# Fitting a minibinder to CheB

How can a small protein cover greasy side chains while accommodating the charges around them? This site on the chemotaxis methylesterase CheB, from the Bacteroidota/Chlorobiota group, posed that problem to a 73-residue minibinder: its helices mixed nonpolar, acidic and basic residues beside a cluster of aspartates. All structures and effects on binding here were computed, not measured, and may be mistaken.

Target sequence: MEKLNILVVDDSQSFREIITEFLKEQNEVGEVLTAKSGNEAIELLKKFLPNVILMDIVMPGLNGFETSEIIRKEHPLIPIIVLSGNEITDADEMVKKLNLNGYISKLNIMRELMPMIFKSIRKN

Starting binder: SQLSPLEFLAQVVWWSLPNISDEEFEELLKEFQEDLEKGKSIEEVLQKVEEKFGKKKYKKVMKRFKKFKKKMN

The predicted pose of the binder on its target:
């Protein structure tokens, strides 16, 4: 049975630890790697190809949209789900513009994450 | 970025109470938000879980909360 390998990109250490523990409790999840920055995520993708990327928007340096744009150039088929900690007024527009796979409010991460992951990896 | 207090409470509750309905969850979050706006601590806000769902479910939520709290240190 193939398990889902996930890359989580977020500058908050506590969030990375919490979400990793949550994801590892899910039977469908295999490896969970984390990156503390957009640049670290880009470097990890040279060695680790996840089934889905969870991308925080607000990060120092490269933000999540900038990071997603760079990743999309090298990895056009890996789904990217954006995580929003704030009401970001242009999240829908940017998700469409960059052809990303959706966004989840951090209010609803555990509620919506696995359904959104399954939706993003399912093809027609 | 870090979870806000409301975002943190939301994750703790959902993760701890897998059978909570969407309606119960949303109502609880609204009450959490009201309590946080009054300046209550996260521990005080979580007492709403006992009021709405009983001691058994409250203990599940508090166990998860304490685990998360340790990871934040």
């Amino acid at each position: 049975m193939e398990k889902l390998n996930i890359l989580v990109v977020d500058d908050s250490q506590s969030f990375r630890e919490i979400i990793t523990e949550f994801l590892k409790e899910q039977n469908e999840v295999g490896e969970v790697l984390t990156a503390k920055s957009g640049n670290e995520a880009i470097e990890l993708l040279k060695k680790f190809l996840p089934n889905v990327i969870l991308m925080d928007i607000v990060m120092p340096g490269l933000n999540g949209f900038e990071t997603s744009e760079i990743i999309r150039k090298e990895h056009p088929l890996i789904p990217i789900i954006v995580l929003s900690g704030n009401e970001i007024t242009d999240a829908d527009e940017m998700v469409k513009k960059l052809n990303l796979n959706g966004y989840i409010s951090k209010l609803n991460i555990m509620r919506e994450l696995m359904p959104m992951i399954f939706k993003s990896i399912r093809k027609n | 970025s870090q979870l806000s207090p409301l975002e943190f409470l939301a994750q703790v509750v959902w993760w701890s109470l897998p059978n909570i309905s969407d309606e119960e969850f949303e109502e609880l979050l609204k009450e959490f938000q009201e309590d946080l706006e009054k300046g209550k601590s996260i521990e005080e806000v979580l007492q709403k879980v006992e009021e709405k769902f009983g001691k058994k479910k409250y203990k599940k939520v508090m166990k998860r909360f304490k685990k998360f709290k340790k990871k934040m240190n």

Each design modified the best design so far and was compared with it.

## 1. Positions 1 and 15

Changing S to Y at position 1 and W to V at position 15 greatly reduced predicted binding. Binder S1 had hydrogen-bonded to target D10, D11, D56, V58 and K106, while W15 lay against target E21, F22, E25 and M110. The new complex could not be modelled reliably, leaving the cause unresolved.

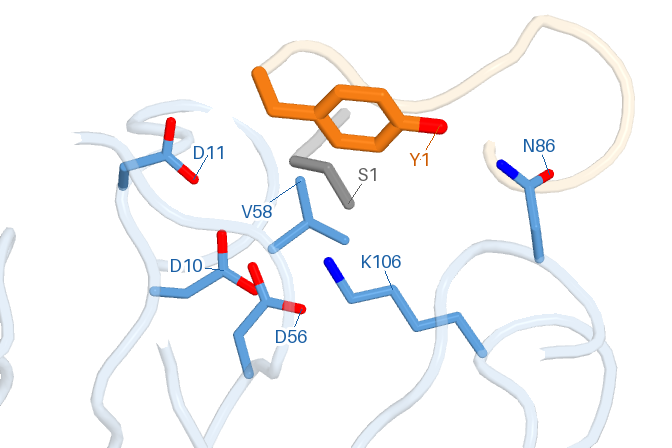
S to Y at position 1 near target D10, D11, D56 and K106, with the old side chain gray, the new one orange and target residues blue. Throughout, dashed lines are the polar contacts of just the one model drawn; only those that persist from model to model count as bonds in the text.

## 2. Positions 15 and 67

With W to F at position 15 and K to N at position 67, the design came out far behind in the prediction. Phenylalanine, lacking the indole NH, lost the hydrogen bond to target E25 and also contact with M110. Asparagine gave up lysine's salt bridge to target E21, although binder R64 picked one up.

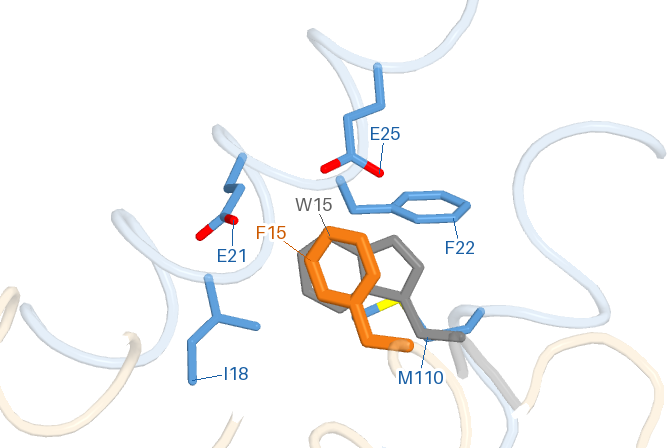
W to F at position 15, with target E21, F22, E25 and M110.

## 3. Positions 6 and 64

The pairing of L to I at position 6 and R to F at position 64 was predicted to be harmful. Isoleucine still met target L107, but phenylalanine could not replace the salt bridge to target E25. The binder's second helix also lost contacts with target L107 and R111.

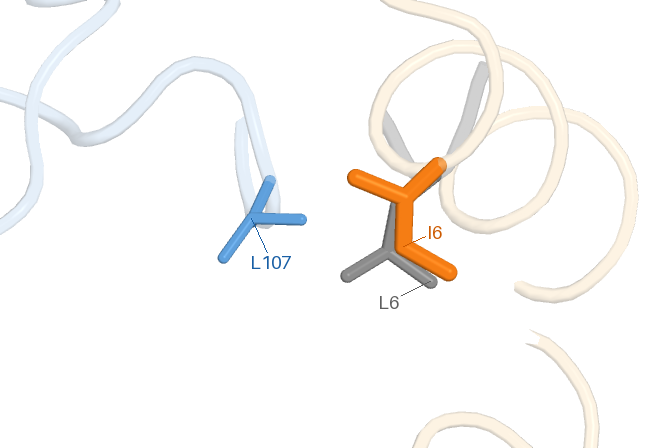
L to I at position 6, beside target L107.

## 4. Positions 2 and 14

Predicted binding was essentially unchanged by Q to R at position 2 and W to E at position 14. Either residue at position 2 only grazed the target. Glutamate lost tryptophan's hydrogen bond to the target M110 backbone but still lay against M110 and R111, forming a salt bridge with the latter, perhaps an even trade.

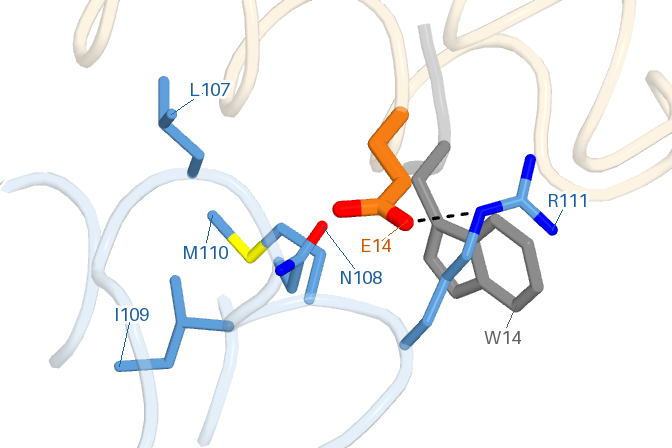
W to E at position 14, with target M110 and R111.

## 5. Position 11

Q to M at position 11 improved predicted binding. In the binder's first helix, glutamine had hydrogen-bonded to the backbone of target K106, L107 and M110. Methionine instead nestled among target F15, I18, I109 and M110, suggesting that covering this nonpolar patch was worth more than those bonds. This became the best design so far.

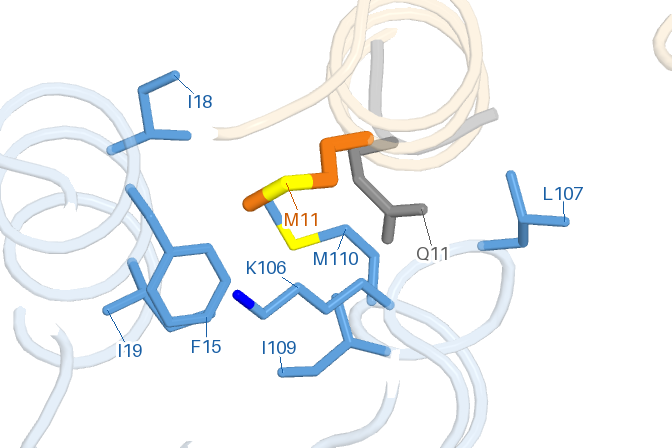
Q to M at position 11, among target F15, I18, I109 and M110.

## 6. Positions 3 and 15

L to M at position 3, together with W to D at position 15, was far inferior by the score. Methionine extended leucine's contact with target F15 to S14 and I18. Aspartate, however, abandoned tryptophan's packing and placed a negative charge near target E25, a likely source of repulsion.

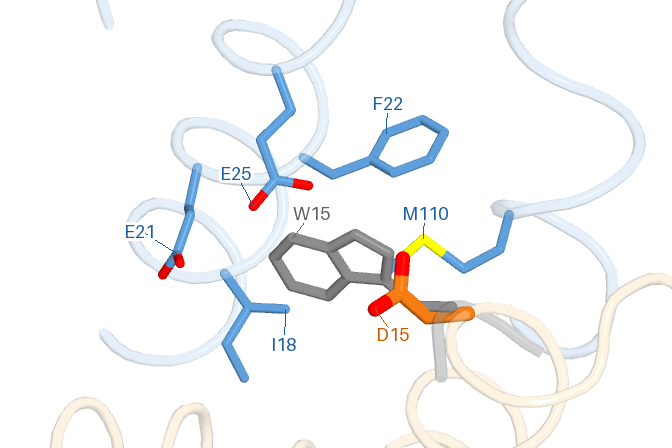
W to D at position 15, with target F22, E25 and M110.

## 7. Position 64

On its own, R to A at position 64 reduced predicted binding. The salt bridge from the binder's fourth helix to target E25 disappeared, and binder W15 lost its E25 hydrogen bond and its contacts with target I18 and M110. Arginine may therefore have both paired with the acid and steadied the tryptophan.

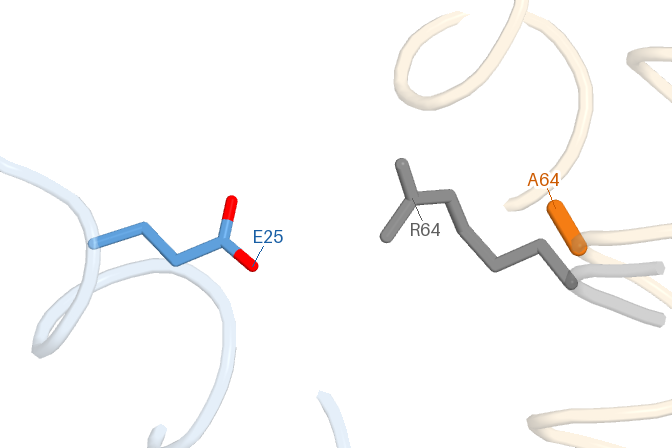
R to A at position 64, opposite target E25.

## 8. Position 2

Q to P at position 2 was predicted to be harmless, though no gain, and was not kept. In the best design so far, this loop glutamine hydrogen-bonded to target D11 and rested on S12. Proline only brushed S12, so those contacts seemed dispensable.

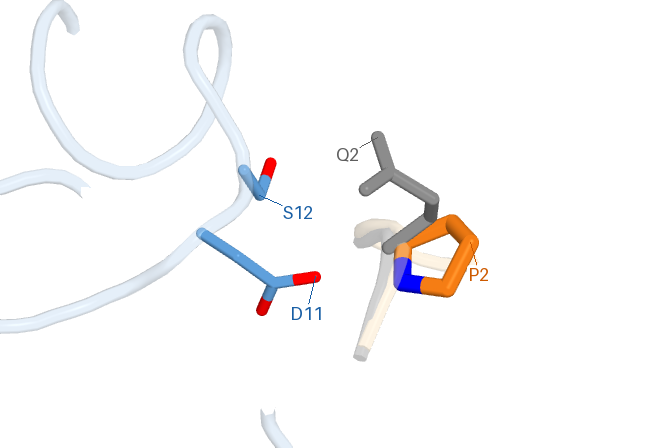
Q to P at position 2, near target D11 and S12.

## 9. Positions 15 and 67

The design with W to S at position 15 and K to L at position 67 came out behind in the prediction. Small serine scarcely reached target F22 and M110. Leucine touched target E21 without pairing with its charge, a role binder K71 took over. Either substitution could have contributed.

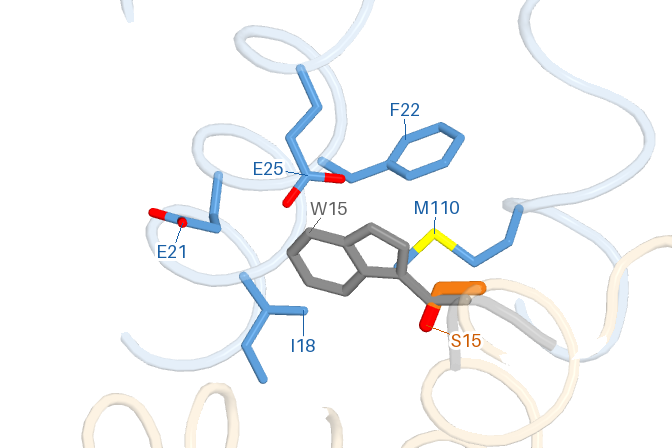
W to S at position 15, with target E21, F22 and M110.

## 10. Position 15

Predicted binding fell sharply with W to M at position 15 alone. Methionine retained target E21, F22 and M110 but lost I18 and E25, including the hydrogen bond. Nonpolar character was apparently insufficient without tryptophan's broad ring and hydrogen-bond donor.

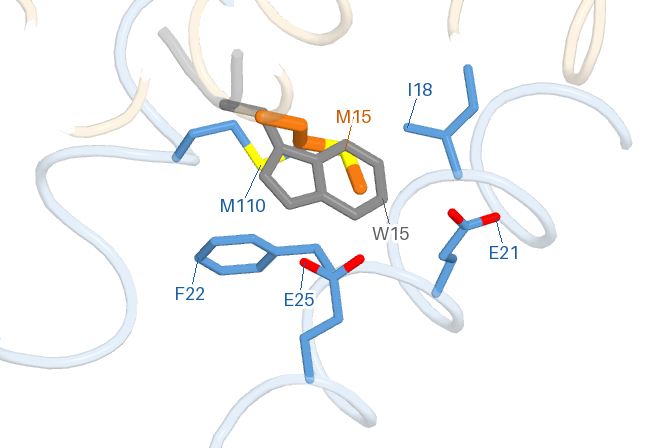
W to M at position 15, with target I18, E21, F22, E25 and M110.

## 11. Position 3

L to A at position 3 was predicted to be very harmful. Leucine had reached from the binder's opening loop to target F15, whereas alanine made no lasting contact. Binder Q2 also lost target D11 and S12, and binder M11 lost target I18, suggesting that leucine helped seat its neighbours.

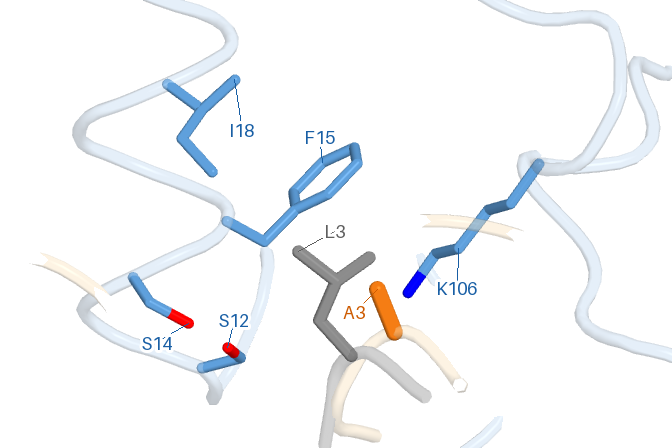
L to A at position 3, near target S12, F15 and I18.

## 12. Positions 15 and 71

Combining W to M at position 15 with K to V at position 71 was inferior by the score. Methionine again missed target I18 and E25. Valine lay against target S14 and E17, without lysine's salt bridge to E17. The setback was smaller than with methionine alone, hinting that valine helped in this setting.

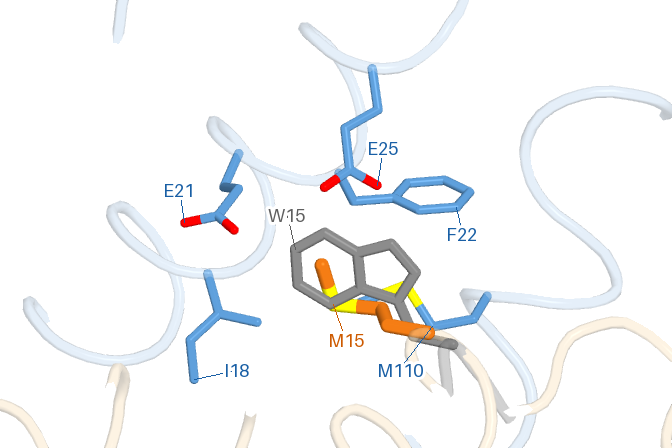
W to M at position 15, with target I18, F22 and E25.

## 13. Positions 3 and 8

L to M at position 3 and F to L at position 8 together reduced predicted binding. Methionine again spread across target S14, F15 and I18, while the smaller leucine at position 8 largely withdrew from I18. Touching more residues from position 3 did not ensure a better design, though neither substitution was isolated.

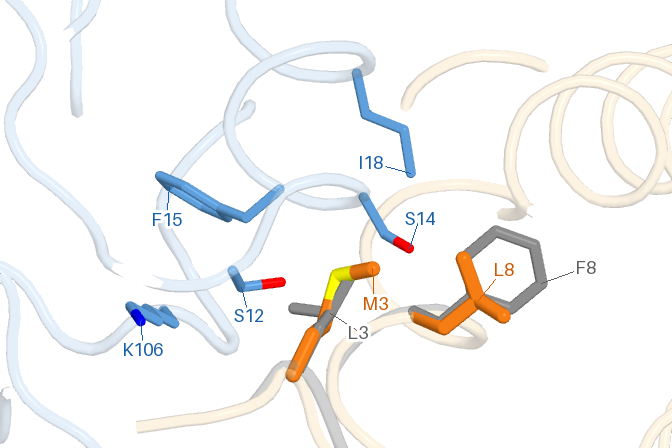
L to M at position 3 and F to L at position 8, with target S14, F15 and I18.

## 14. Positions 3 and 14

L to A at position 3 with W to M at position 14 came out far behind in the prediction. Methionine preserved the packing against target M110 and R111, but alanine again left target F15. That loss, already costly alone, could account for the result.

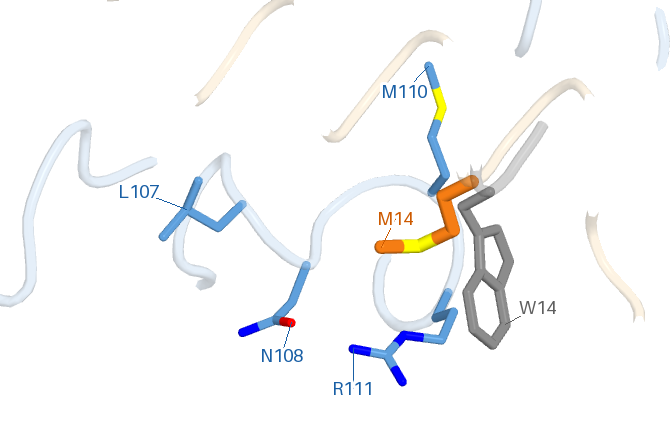
W to M at position 14, beside target M110 and R111.

## 15. Positions 7 and 15

E to V at position 7 and W to I at position 15 were jointly predicted to be very harmful. Glutamate had lain along target K106 and L107, and tryptophan had spanned the surface from target I18 to M110. No dependable binding arrangement emerged, so the new contacts could not be assessed.

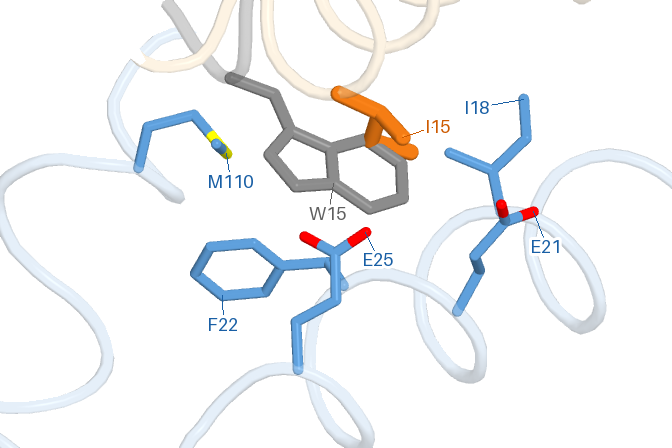
W to I at position 15, with target I18, F22, E25 and M110.

## 16. Positions 2 and 7

Predicted binding declined with Q to Y at position 2 and E to H at position 7. Tyrosine lost the hydrogen bond to target D11, as proline had without penalty. Histidine kept target K106 and L107 and added G85. Removing a negative charge near K106 may have mattered, but the contacts gave no clear explanation.

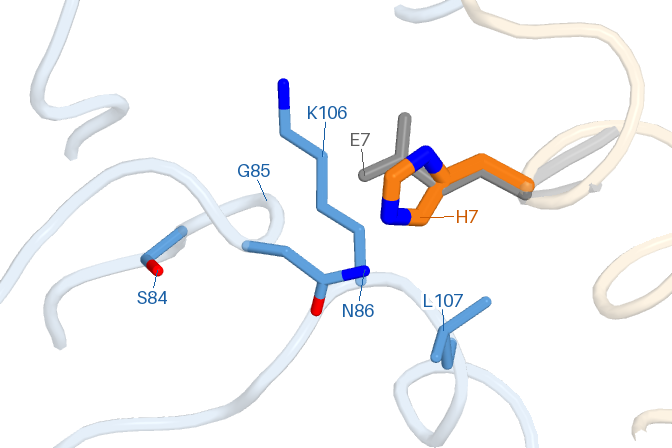
E to H at position 7, with target G85, K106 and L107.

## 17. Position 29

L to I at position 29 left predicted binding about the same and was not adopted. This leucine in the binder's second helix only skimmed target L107, so little was apparently lost when isoleucine made no persistent contact.

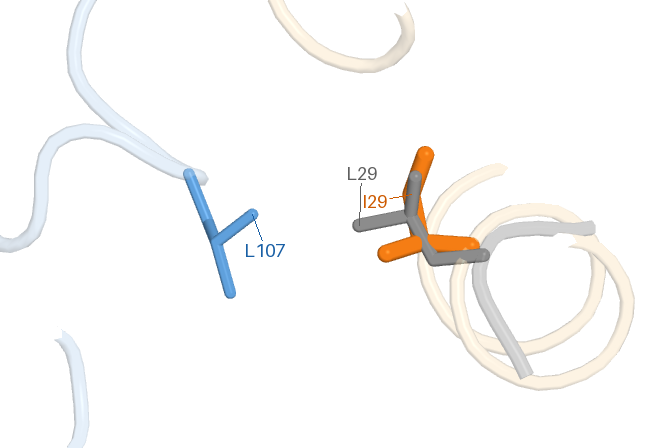
L to I at position 29, near target L107.

## 18. Positions 14 and 71

With W to R at position 14 and K to L at position 71, the design came out ahead in the prediction. Arginine maintained packing against target M110 and R111, despite the like charge of R111. Leucine gave up a backbone hydrogen bond to target S14 and the salt bridge to E17, but packed against both residues. Nonpolar contact may have suited position 71, as valine had hinted, but neither substitution could be credited separately. Both were kept.

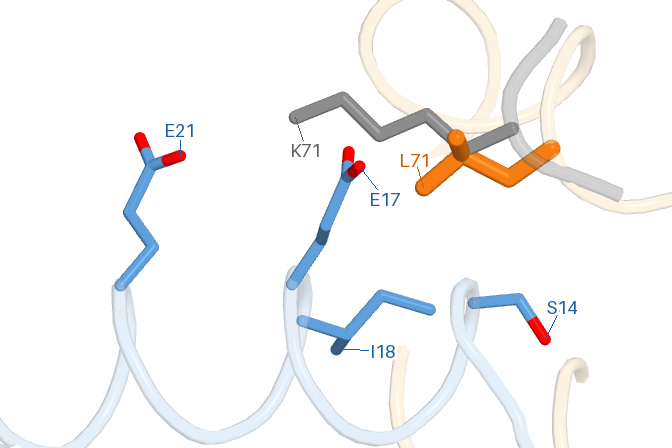
K to L at position 71, with target S14 and E17.

## What this target wanted from a binder

The best design overall carried Q to M at position 11, W to R at position 14 and K to L at position 71. It was far superior to the start by the score, with a confidently modelled interface.

Final binder: SQLSPLEFLAMVVRWSLPNISDEEFEELLKEFQEDLEKGKSIEEVLQKVEEKFGKKKYKKVMKRFKKFKKLMN

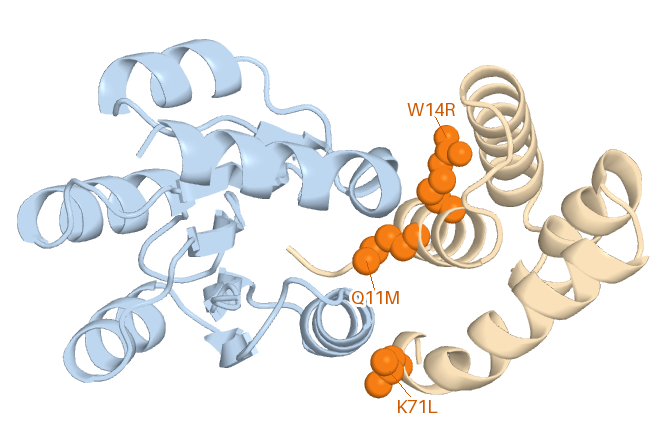
The final complex, with the target pale blue, the binder pale orange and side chains that differ from the start as orange spheres.

The predictions favored a well-filled nonpolar center: binder L3 against target F15, binder M11 among target F15, I18, I109 and M110, and binder W15 covering target F22 and M110 while hydrogen-bonding to E25. At the rim, they favored a positive side chain at position 64, opposite target E25.

The final model also paired binder K67 with target E21 and binder D22 with target R111, laid binder L71 against target S14 and E17, and held binder S1 by backbone hydrogen bonds to target D11, D56 and V58. None of these was tested by a lone substitution. Positions 2, 14 and 29 appeared more tolerant, with position 14 accepting either charge in paired substitutions.

The predictions argued against shrinking position 3 to alanine, removing the arginine at position 64, and above all replacing W15, since every design without it fell behind.